# Redesigning a minibinder for D,D-heptose 1,7-bisphosphate phosphatase

The binder covers a patch near the C-terminal end of bacterial D,D-heptose 1,7-bisphosphate phosphatase, built from helices, loops and a short stretch of strand. The surface mixes nonpolar side chains, including a tryptophan and a proline, with acidic residues and exposed backbone.

Target sequence: MRPAIFLDRDGVIIENCEAYVRSWDDVSFIPAALEALRAVSRSDWAIVIATNQAAVGKGIITLELAHQINQRVVTEVVRCGGRIDAAYLCPHRPDEHCDCRKPKPGMLLRAARDLGLDLSRSVMIGDAITDMEAARAAGVRGILVMTGRGLSEWCTFADTPWFDVADDLACAVELLAPIERIAR

Starting binder: SRNEKLYEAMEDFVEEAKGLSLDDRERVLAKARTFKMLFDKRGLPEGREKAIEELDELIEKYK

This is the structural model for those sequences.
Amino acid sequence: MRPAIFLDRDGVIIENCEAYVRSWDDVSFIPAALEALRAVSRSDWAIVIATNQAAVGKGIITLELAHQINQRVVTEVVRCGGRIDAAYLCPHRPDEHCDCRKPKPGMLLRAARDLGLDLSRSVMIGDAITDMEAARAAGVRGILVMTGRGLSEWCTFADTPWFDVADDLACAVELLAPIERIAR
Amino acid sequence: SRNEKLYEAMEDFVEEAKGLSLDDRERVLAKARTFKMLFDKRGLPEGREKAIEELDELIEKYK
């Protein structure tokens, strides 16, 4: 079973939008994230997006459009020399009590079943404490990045952190143990 | 800028820590050490030595 890098999309790969990402025009890539994804592109890591997209449940965008935006993110990462193996999306509002919305681990657990992932060797990299909580609930190491909402989330966090902190996705991947490159 | 926001956050944290107790020891140490790591990575705007000194004083007080 492969280890995975689970990634939040907003605030980690692309800039966070207060009014939601509603179309491709709202997407702006974080340059350090593209560097990080290039650096791990030839590794044995499964690279998996796990993103909350409440804009769908709130009726702001359709599920089809949300999936199309994720597809275009993946395509652009590939064009820049990186790799994303799968993308998981929770469409629910916070008040819907679903099983998939972070801080619940549902998207990570589903990815592990679908892709044959070893969660004990995996990592979740996110910009919110809810990402760290989803990781802990799944038995996955957490790294909080300072891009997106990360600095604000970390500054207001009132407990002793169980997760690591990195300045951005590029710094976060530097904290990971080297993984042998995937033989072609 | 990102460095200015980080420096402002550090100043707010140092001020908050003046009102904290030994019950907050692990949290204060974790935050102070994290701020040092971030400044080492990003560099500091003018006054870097003062920021590091303040963080070192907190670490020394609580360790």
């Amino acid at each position: 079973m492969r280890p995975a890098i689970f990634l939040d999309r907003d605030g980690v790969i692309i800039e966070n939008c207060e009014a939601y990402v509603r179309s491709w025009d709202d997407v702006s890539f974080i340059p350090a994230a593209l560097e990080a994804l290039r650096a791990v592109s030839r590794s044995d890591w499964a690279i998996v997006i796990a993103t909350n997209q409440a804009a769908v449940g709130k009726g702001i965008i359709t599920l089809e459009l949300a999936h199309q935006i994720n597809q275009r993110v993946v395509t652009e990462v590939v064009r820049c020399g990186g790799r994303i193996d799968a993308a998981y999306l929770c469409p629910h509002r916070p008040d819907e009590h679903c099983d998939c919305r972070k801080p619940k681990p549902g998207m990570l657990l589903r990815a592990a079943r679908d892709l044959g992932l070893d969660l004990s060797r995996s990592v979740m990299i996110g910009d919110a404490i809810t990402d760290m909580e989803a990781a802990r609930a799944a038995g996955v190491r957490g790294i909080l990045v300072m891009t997106g909402r990360g600095l604000s989330e970390w500054c207001t966090f009132a407990d002793t952190p169980w997760f690591d902190v990195a300045d951005d996705l590029a710094c976060a991947v530097e904290l990971l143990a080297p993984i042998e490159r995937i033989a072609r | 800028s990102r460095n200015e926001k980080l420096y402002e956050a550090m100043e707010d944290f140092v001020e908050e820590a003046k009102g904290l107790s030994l019950d907050d020891r692990e949290r204060v140490l974790a935050k102070a050490r994290t701020f040092k790591m971030l400044f080492d990575k990003r560099g500091l705007p003018e006054g870097r030595e003062k920021a590091i000194e303040e963080l070192d004083e907190l670490i020394e007080k609580y360790k």

The structures and outcomes described here all come from model predictions, and none has been measured in an experiment.

The binder has three helices and 63 residues, so any higher residue number belongs to the target. Its second helix supplies most of the starting contacts. Each design adds script-chosen substitutions to the parent, meaning the best design so far.

Design 1. Alanine 30 changes to leucine and phenylalanine 35 to glutamate, both in helix 2. Ala30 rests against the target's Pro161, while Phe35 grazes Trp154 and Cys155. The design ranks far worse than the parent and is dropped. It cannot be placed reliably on the target, so there are no new contacts to read. A negative charge may be unwelcome beside these nonpolar residues, though the leucine could share the blame.

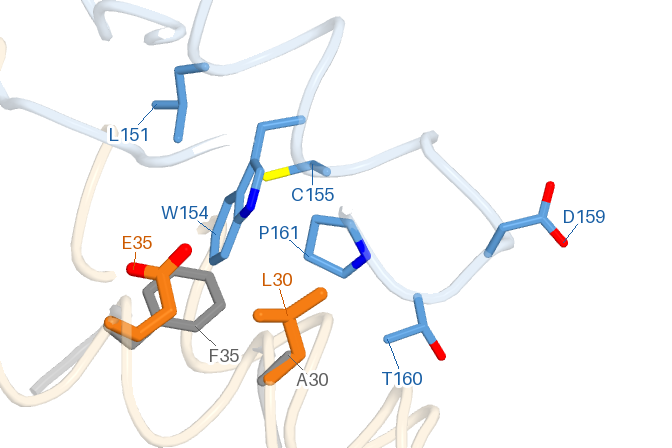
Alanine 30 to leucine and phenylalanine 35 to glutamate are laid onto the parent's pose, with old side chains gray, new ones orange, and target residues including Trp154, Cys155 and Pro161 blue. Only one of the repeated predictions is pictured each time, with dashes for its possible hydrogen bonds; the text follows the consensus of the predictions, so the two can differ.

Design 2. The substitutions are arginine 27 to glycine, phenylalanine 35 to histidine and arginine 42 to glutamate. In helix 2, Arg27 hydrogen-bonds to the target's Ala158 backbone and touches Asp159, and Phe35 brushes Trp154 and Cys155. Arg42, in the following loop, forms a salt bridge with Asp167. The combination is predicted to diminish binding sharply, and the parent stays. No dependable pose emerges. Glycine may destabilize the helix, and glutamate probably repels Asp167.

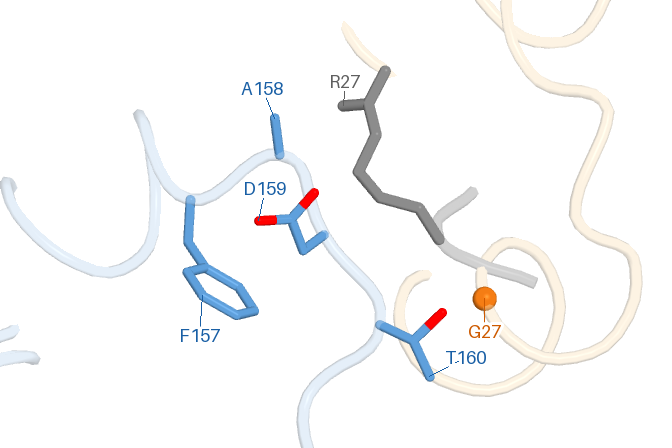
Arginine 27 to glycine is shown beside the target's Phe157, Ala158, Asp159 and Thr160.

Design 3. Arginine 27 goes to isoleucine and alanine 30 to isoleucine, replacing the residues that meet the target's Ala158, Asp159 and Pro161. This design ranks higher and becomes the parent. Ile27 gives up the backbone hydrogen bond but still lies against Asp159, while Ile30 reaches Trp154 as well as Pro161. Filling the space between those two rings with nonpolar bulk is a plausible source of the gain, although neither substitution is tested alone.

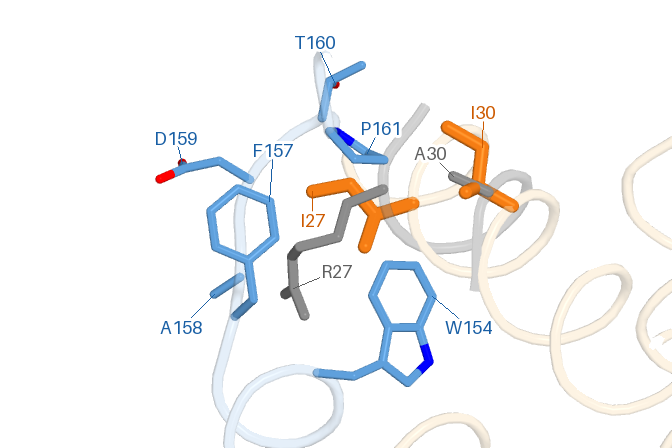
Arginine 27 to isoleucine and alanine 30 to isoleucine appear with target residues including Trp154, Asp159 and Pro161.

Design 4. Here threonine 34 changes to isoleucine, lysine 41 to arginine and lysine 50 to glutamate. In helix 2, Thr34 sits against the target's Trp154 and Val165, and Lys41 touches Cys171 and pairs with Glu174. Lys50, in helix 3, has no lasting target contact. The result ranks lower and is set aside. Ile34 and Arg41 keep the same partners and Glu50 gains none, so the contacts do not explain the decline.

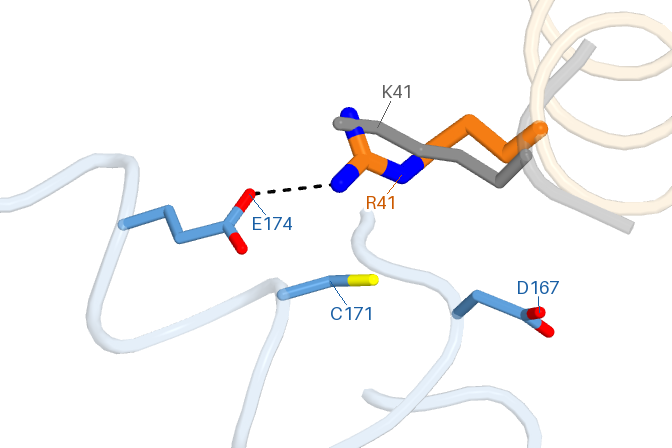
Lysine 41 to arginine is drawn with the target's Asp167, Cys171 and Glu174.

Design 5. Tyrosine 7 changes to phenylalanine in helix 1, and arginine 48 to lysine in helix 3. Neither old residue consistently meets the target. The pair is predicted to be tolerated, with no real gain, and the parent is kept. Both new residues also stay off the interface, and preserving the aromatic ring and positive charge probably limits their effect.

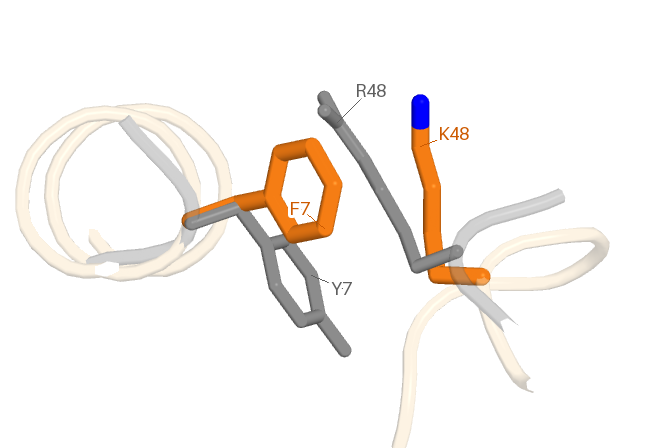
Tyrosine 7 to phenylalanine and arginine 48 to lysine are shown, with no target residue near enough to draw.

Design 6. This design takes arginine 2 to proline and leucine 6 to arginine in helix 1, and leucine 38 to histidine in helix 2. Arg2 holds the target's Asp167 through a salt bridge and a backbone hydrogen bond, Leu6 skims Leu151, and Leu38 leans on Met146 and Asp167. Ranking far lower, it is discarded. Its placement is uncertain, but proline cannot reproduce arginine's polar bonds, and the other substitutions may spoil nonpolar packing.

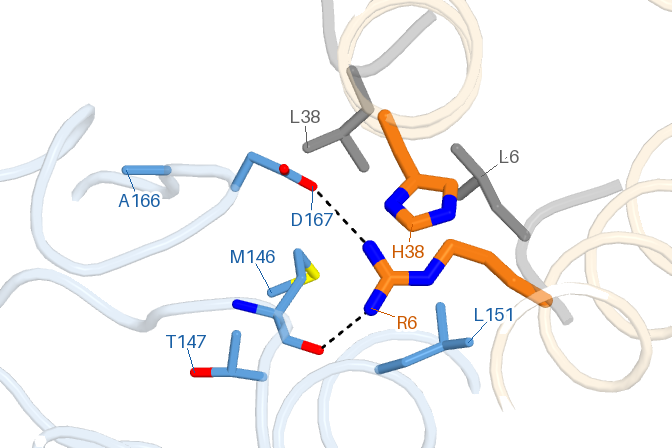
Leucine 38 to histidine and leucine 6 to arginine appear near target residues including Met146, Leu151 and Asp167.

Design 7. Leucine 6 goes to tyrosine, phenylalanine 35 to leucine and lysine 41 to leucine. Leu6 and Phe35 make glancing contact with the target's Leu151 and Cys155, respectively, while Lys41 meets Cys171 and Glu174. Together the substitutions are predicted to be very damaging, and none is kept. No trustworthy complex results. Leucine cannot form the salt bridge to Glu174, and tyrosine may crowd the edge of the interface.

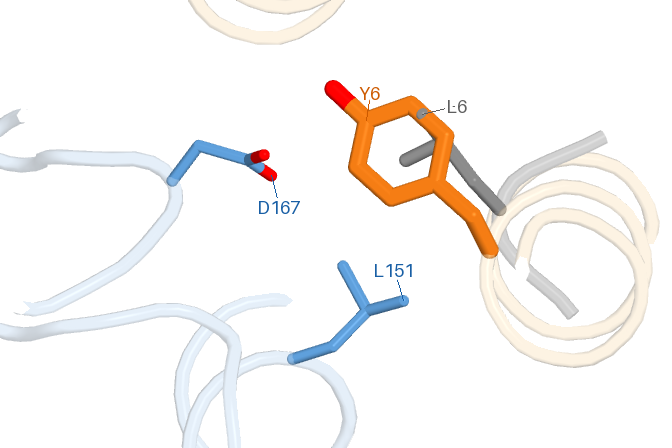
Leucine 6 to tyrosine is shown with the target's Leu151 and Asp167.

Design 8. Isoleucine 30 returns to alanine, and its neighbor lysine 31 changes to valine. Ile30 spans the target's Trp154 and Pro161. Lys31 lies along Trp154 and hydrogen-bonds to the backbone of Trp154, Cys155 and Phe157. The design ranks much worse, leaving the parent in place. With no reliable pose, the cause is uncertain, but lysine's amino group seems well suited to the carbonyls at the end of a target helix, and valine's side chain cannot bond to them.

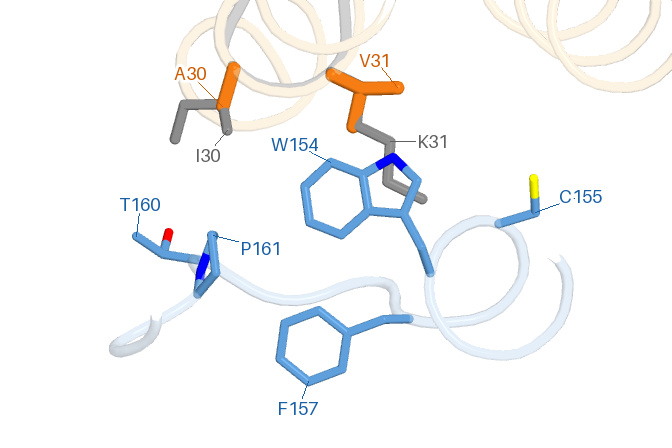
Isoleucine 30 to alanine and lysine 31 to valine are laid onto the parent's pose near the target's Trp154, Cys155, Phe157 and Pro161.

Design 9. Around the end of helix 2, methionine 37 changes to valine, leucine 38 to phenylalanine and arginine 42 to glutamine. Met37 covers the target's Val165, Leu38 meets Met146 and Asp167, and Arg42 pairs with Asp167. Binding is predicted to diminish greatly, so the parent stands. The binder's position is unresolved. Valine may be too short and phenylalanine too bulky, while glutamine lacks the charge for a salt bridge.

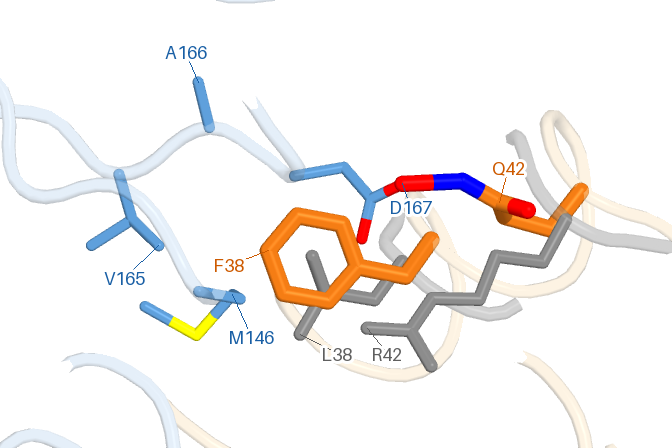
Leucine 38 to phenylalanine and arginine 42 to glutamine are drawn beside the target's Met146, Val165, Ala166 and Asp167.

Design 10. Threonine 34 to serine comes with arginine 42 to tyrosine. Thr34 contacts the target's Trp154 and Val165, and Arg42 offsets the charge of Asp167. This design ranks far below the parent and is dropped. It has no credible pose. Serine lacks threonine's methyl group, which may loosen the packing. Glutamate, glutamine and tyrosine at position 42 all accompany large losses, suggesting that the positive charge matters, though each comes with other substitutions.

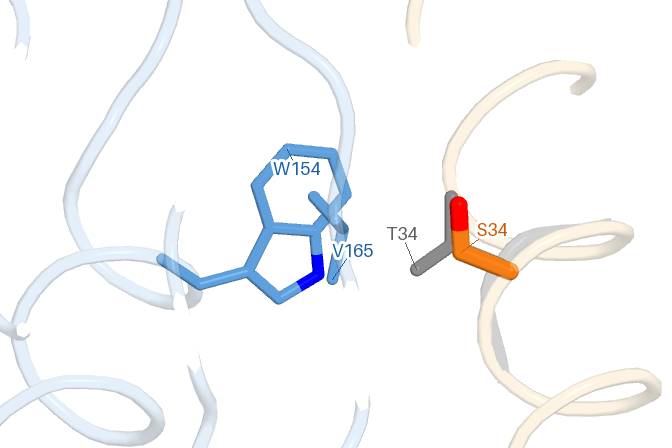
Threonine 34 to serine is laid onto the parent's pose beside the target's Trp154 and Val165.

Design 11. Glycine 43 changes to asparagine in the loop after helix 2, with arginine 48 to lysine and glutamate 53 to lysine in helix 3. None of the old residues has a steady target partner. The set is predicted to be advantageous, and all three pass into the new parent. The new residues form no steady contacts either, so the interface offers no explanation. An effect on the loop's shape, or a more positive binder facing an acidic patch, is possible.

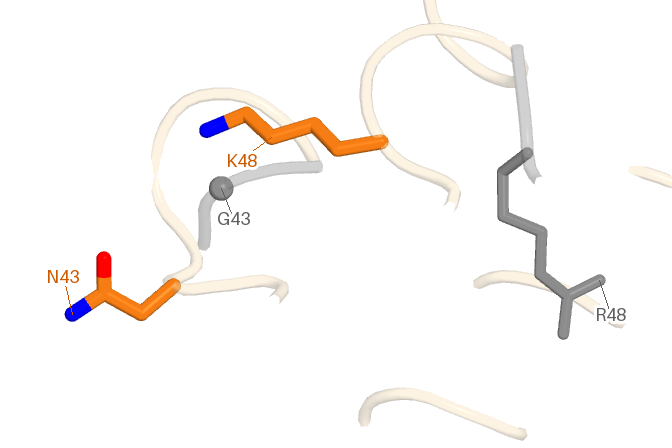
Glycine 43 to asparagine and arginine 48 to lysine appear with no target residue in drawing range.

Design 12. The substitutions are tyrosine 7 to phenylalanine in helix 1 and tyrosine 62 to phenylalanine in helix 3, both off the interface. The design ranks about level with the parent, which is retained. Neither phenylalanine engages the target, and the two lost hydroxyl groups appear to matter little.

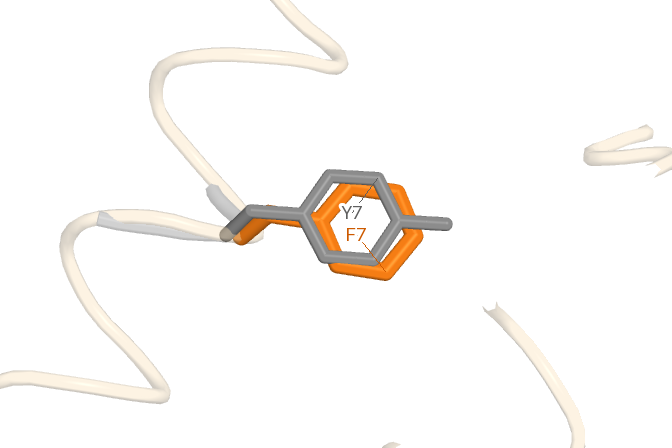
Tyrosine 7 to phenylalanine is shown, with the target too distant to draw.

Design 13. Lysine 5 goes to arginine in helix 1, isoleucine 27 to threonine and phenylalanine 35 to tyrosine. Lys5 and Phe35 only brush the target's Leu151 and Cys155, respectively, while Ile27 lies against Asp159 and Thr160 in this parent. The design ranks much lower and is not kept. Arg5 and Leu6 now press on Leu151, Tyr35 on Trp154, Glu26 on Thr160 and Lys31 on Pro161, and Thr27 hydrogen-bonds to Thr160. However, Ala9 leaves Leu151, Ile30 leaves Trp154, and Lys31 loses its bond to the Trp154 backbone. The new contacts seem to be a poor trade for the original fit around the tryptophan.

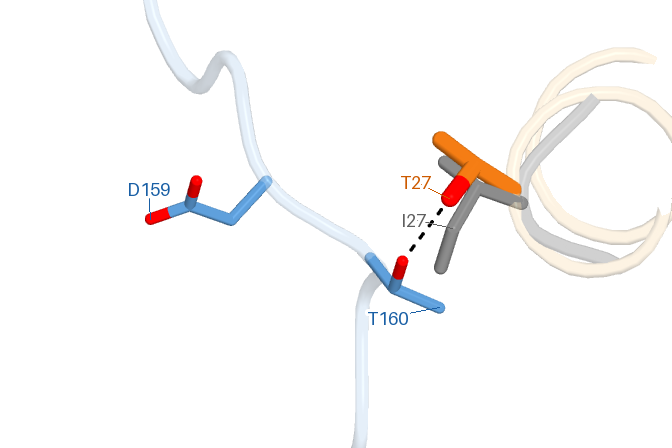
Isoleucine 27 to threonine is shown by the target's Asp159 and Thr160, with the parent laid onto the new pose.

Design 14. Leucine 20 changes to methionine in a loop, aspartate 24 to glutamate in helix 2, and tyrosine 62 to phenylalanine in helix 3. None is in regular contact with the target. The ranking is essentially unchanged, and the parent carries on. The replacements are chemically similar and remain off the interface, which probably explains the tolerance.

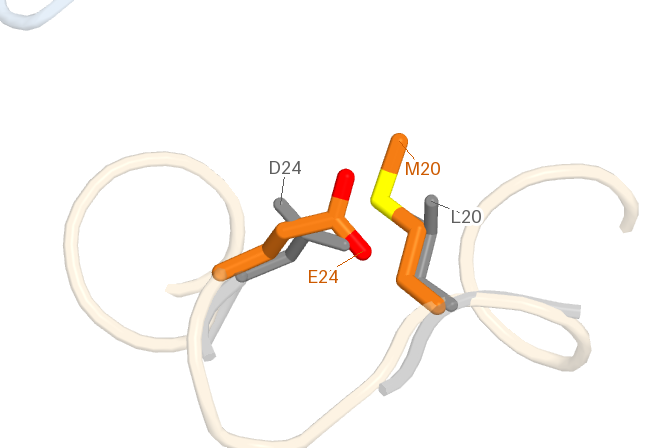
Leucine 20 to methionine and aspartate 24 to glutamate are pictured with no target residue close enough to include.

Design 15. Three positions revert: isoleucine 27 to arginine, isoleucine 30 to alanine and lysine 48 to arginine. Ile27 touches the target's Asp159 and Thr160, Ile30 touches Trp154 and Pro161, and Lys48 has no steady partner. The reversal is predicted to be strongly damaging and is rejected. Arg27 meets Ala158 and Asp159 without its original hydrogen bond, Ala30 reaches only Pro161, and Ala9 loses Leu151. Since the exchange at position 48 appears harmless in design 5, losing the isoleucine pair is the likelier cause.

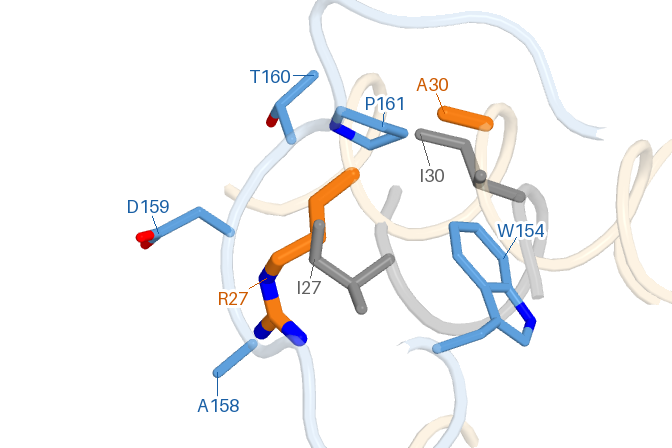
Isoleucine 27 to arginine and isoleucine 30 to alanine appear with target residues including Trp154, Asp159 and Pro161.

The best design overall is design 11, which ranks far better than the start and has a confidently predicted interface. It carries Ile27 and Ile30 from design 3, plus Asn43, Lys48 and Lys53.

Final binder: SRNEKLYEAMEDFVEEAKGLSLDDREIVLIKARTFKMLFDKRNLPEGKEKAIKELDELIEKYK

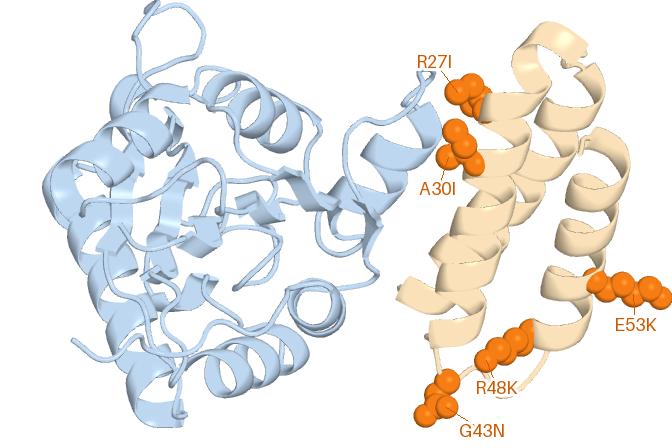
The whole final complex is shown with the target pale blue, the binder pale orange, and side chains that differ from the start as orange spheres.

The predictions favor a binder whose second helix fits closely around the target's Trp154. Isoleucines at binder positions 27 and 30 together cover that ring and the loop from Asp159 to Pro161, while Lys31 donates hydrogen bonds to the nearby backbone. Thr34, Met37 and Leu38 extend the packing over Val165 and Met146, and the small Ala9 meets Leu151. Positive side chains suit the acidic end of the site, with Arg2 and Arg42 at Asp167 and Lys41 at Glu174.

Because substitutions always come in groups, the case for any single residue is an inference. On that basis, the predictions argue against removing those positive charges, shortening Ile30 or Lys31, resizing the packing residues, or replacing Phe35, despite its slight contact. Conservative substitutions off the interface are generally tolerated, and Asn43, Lys48 and Lys53 are favored as a set.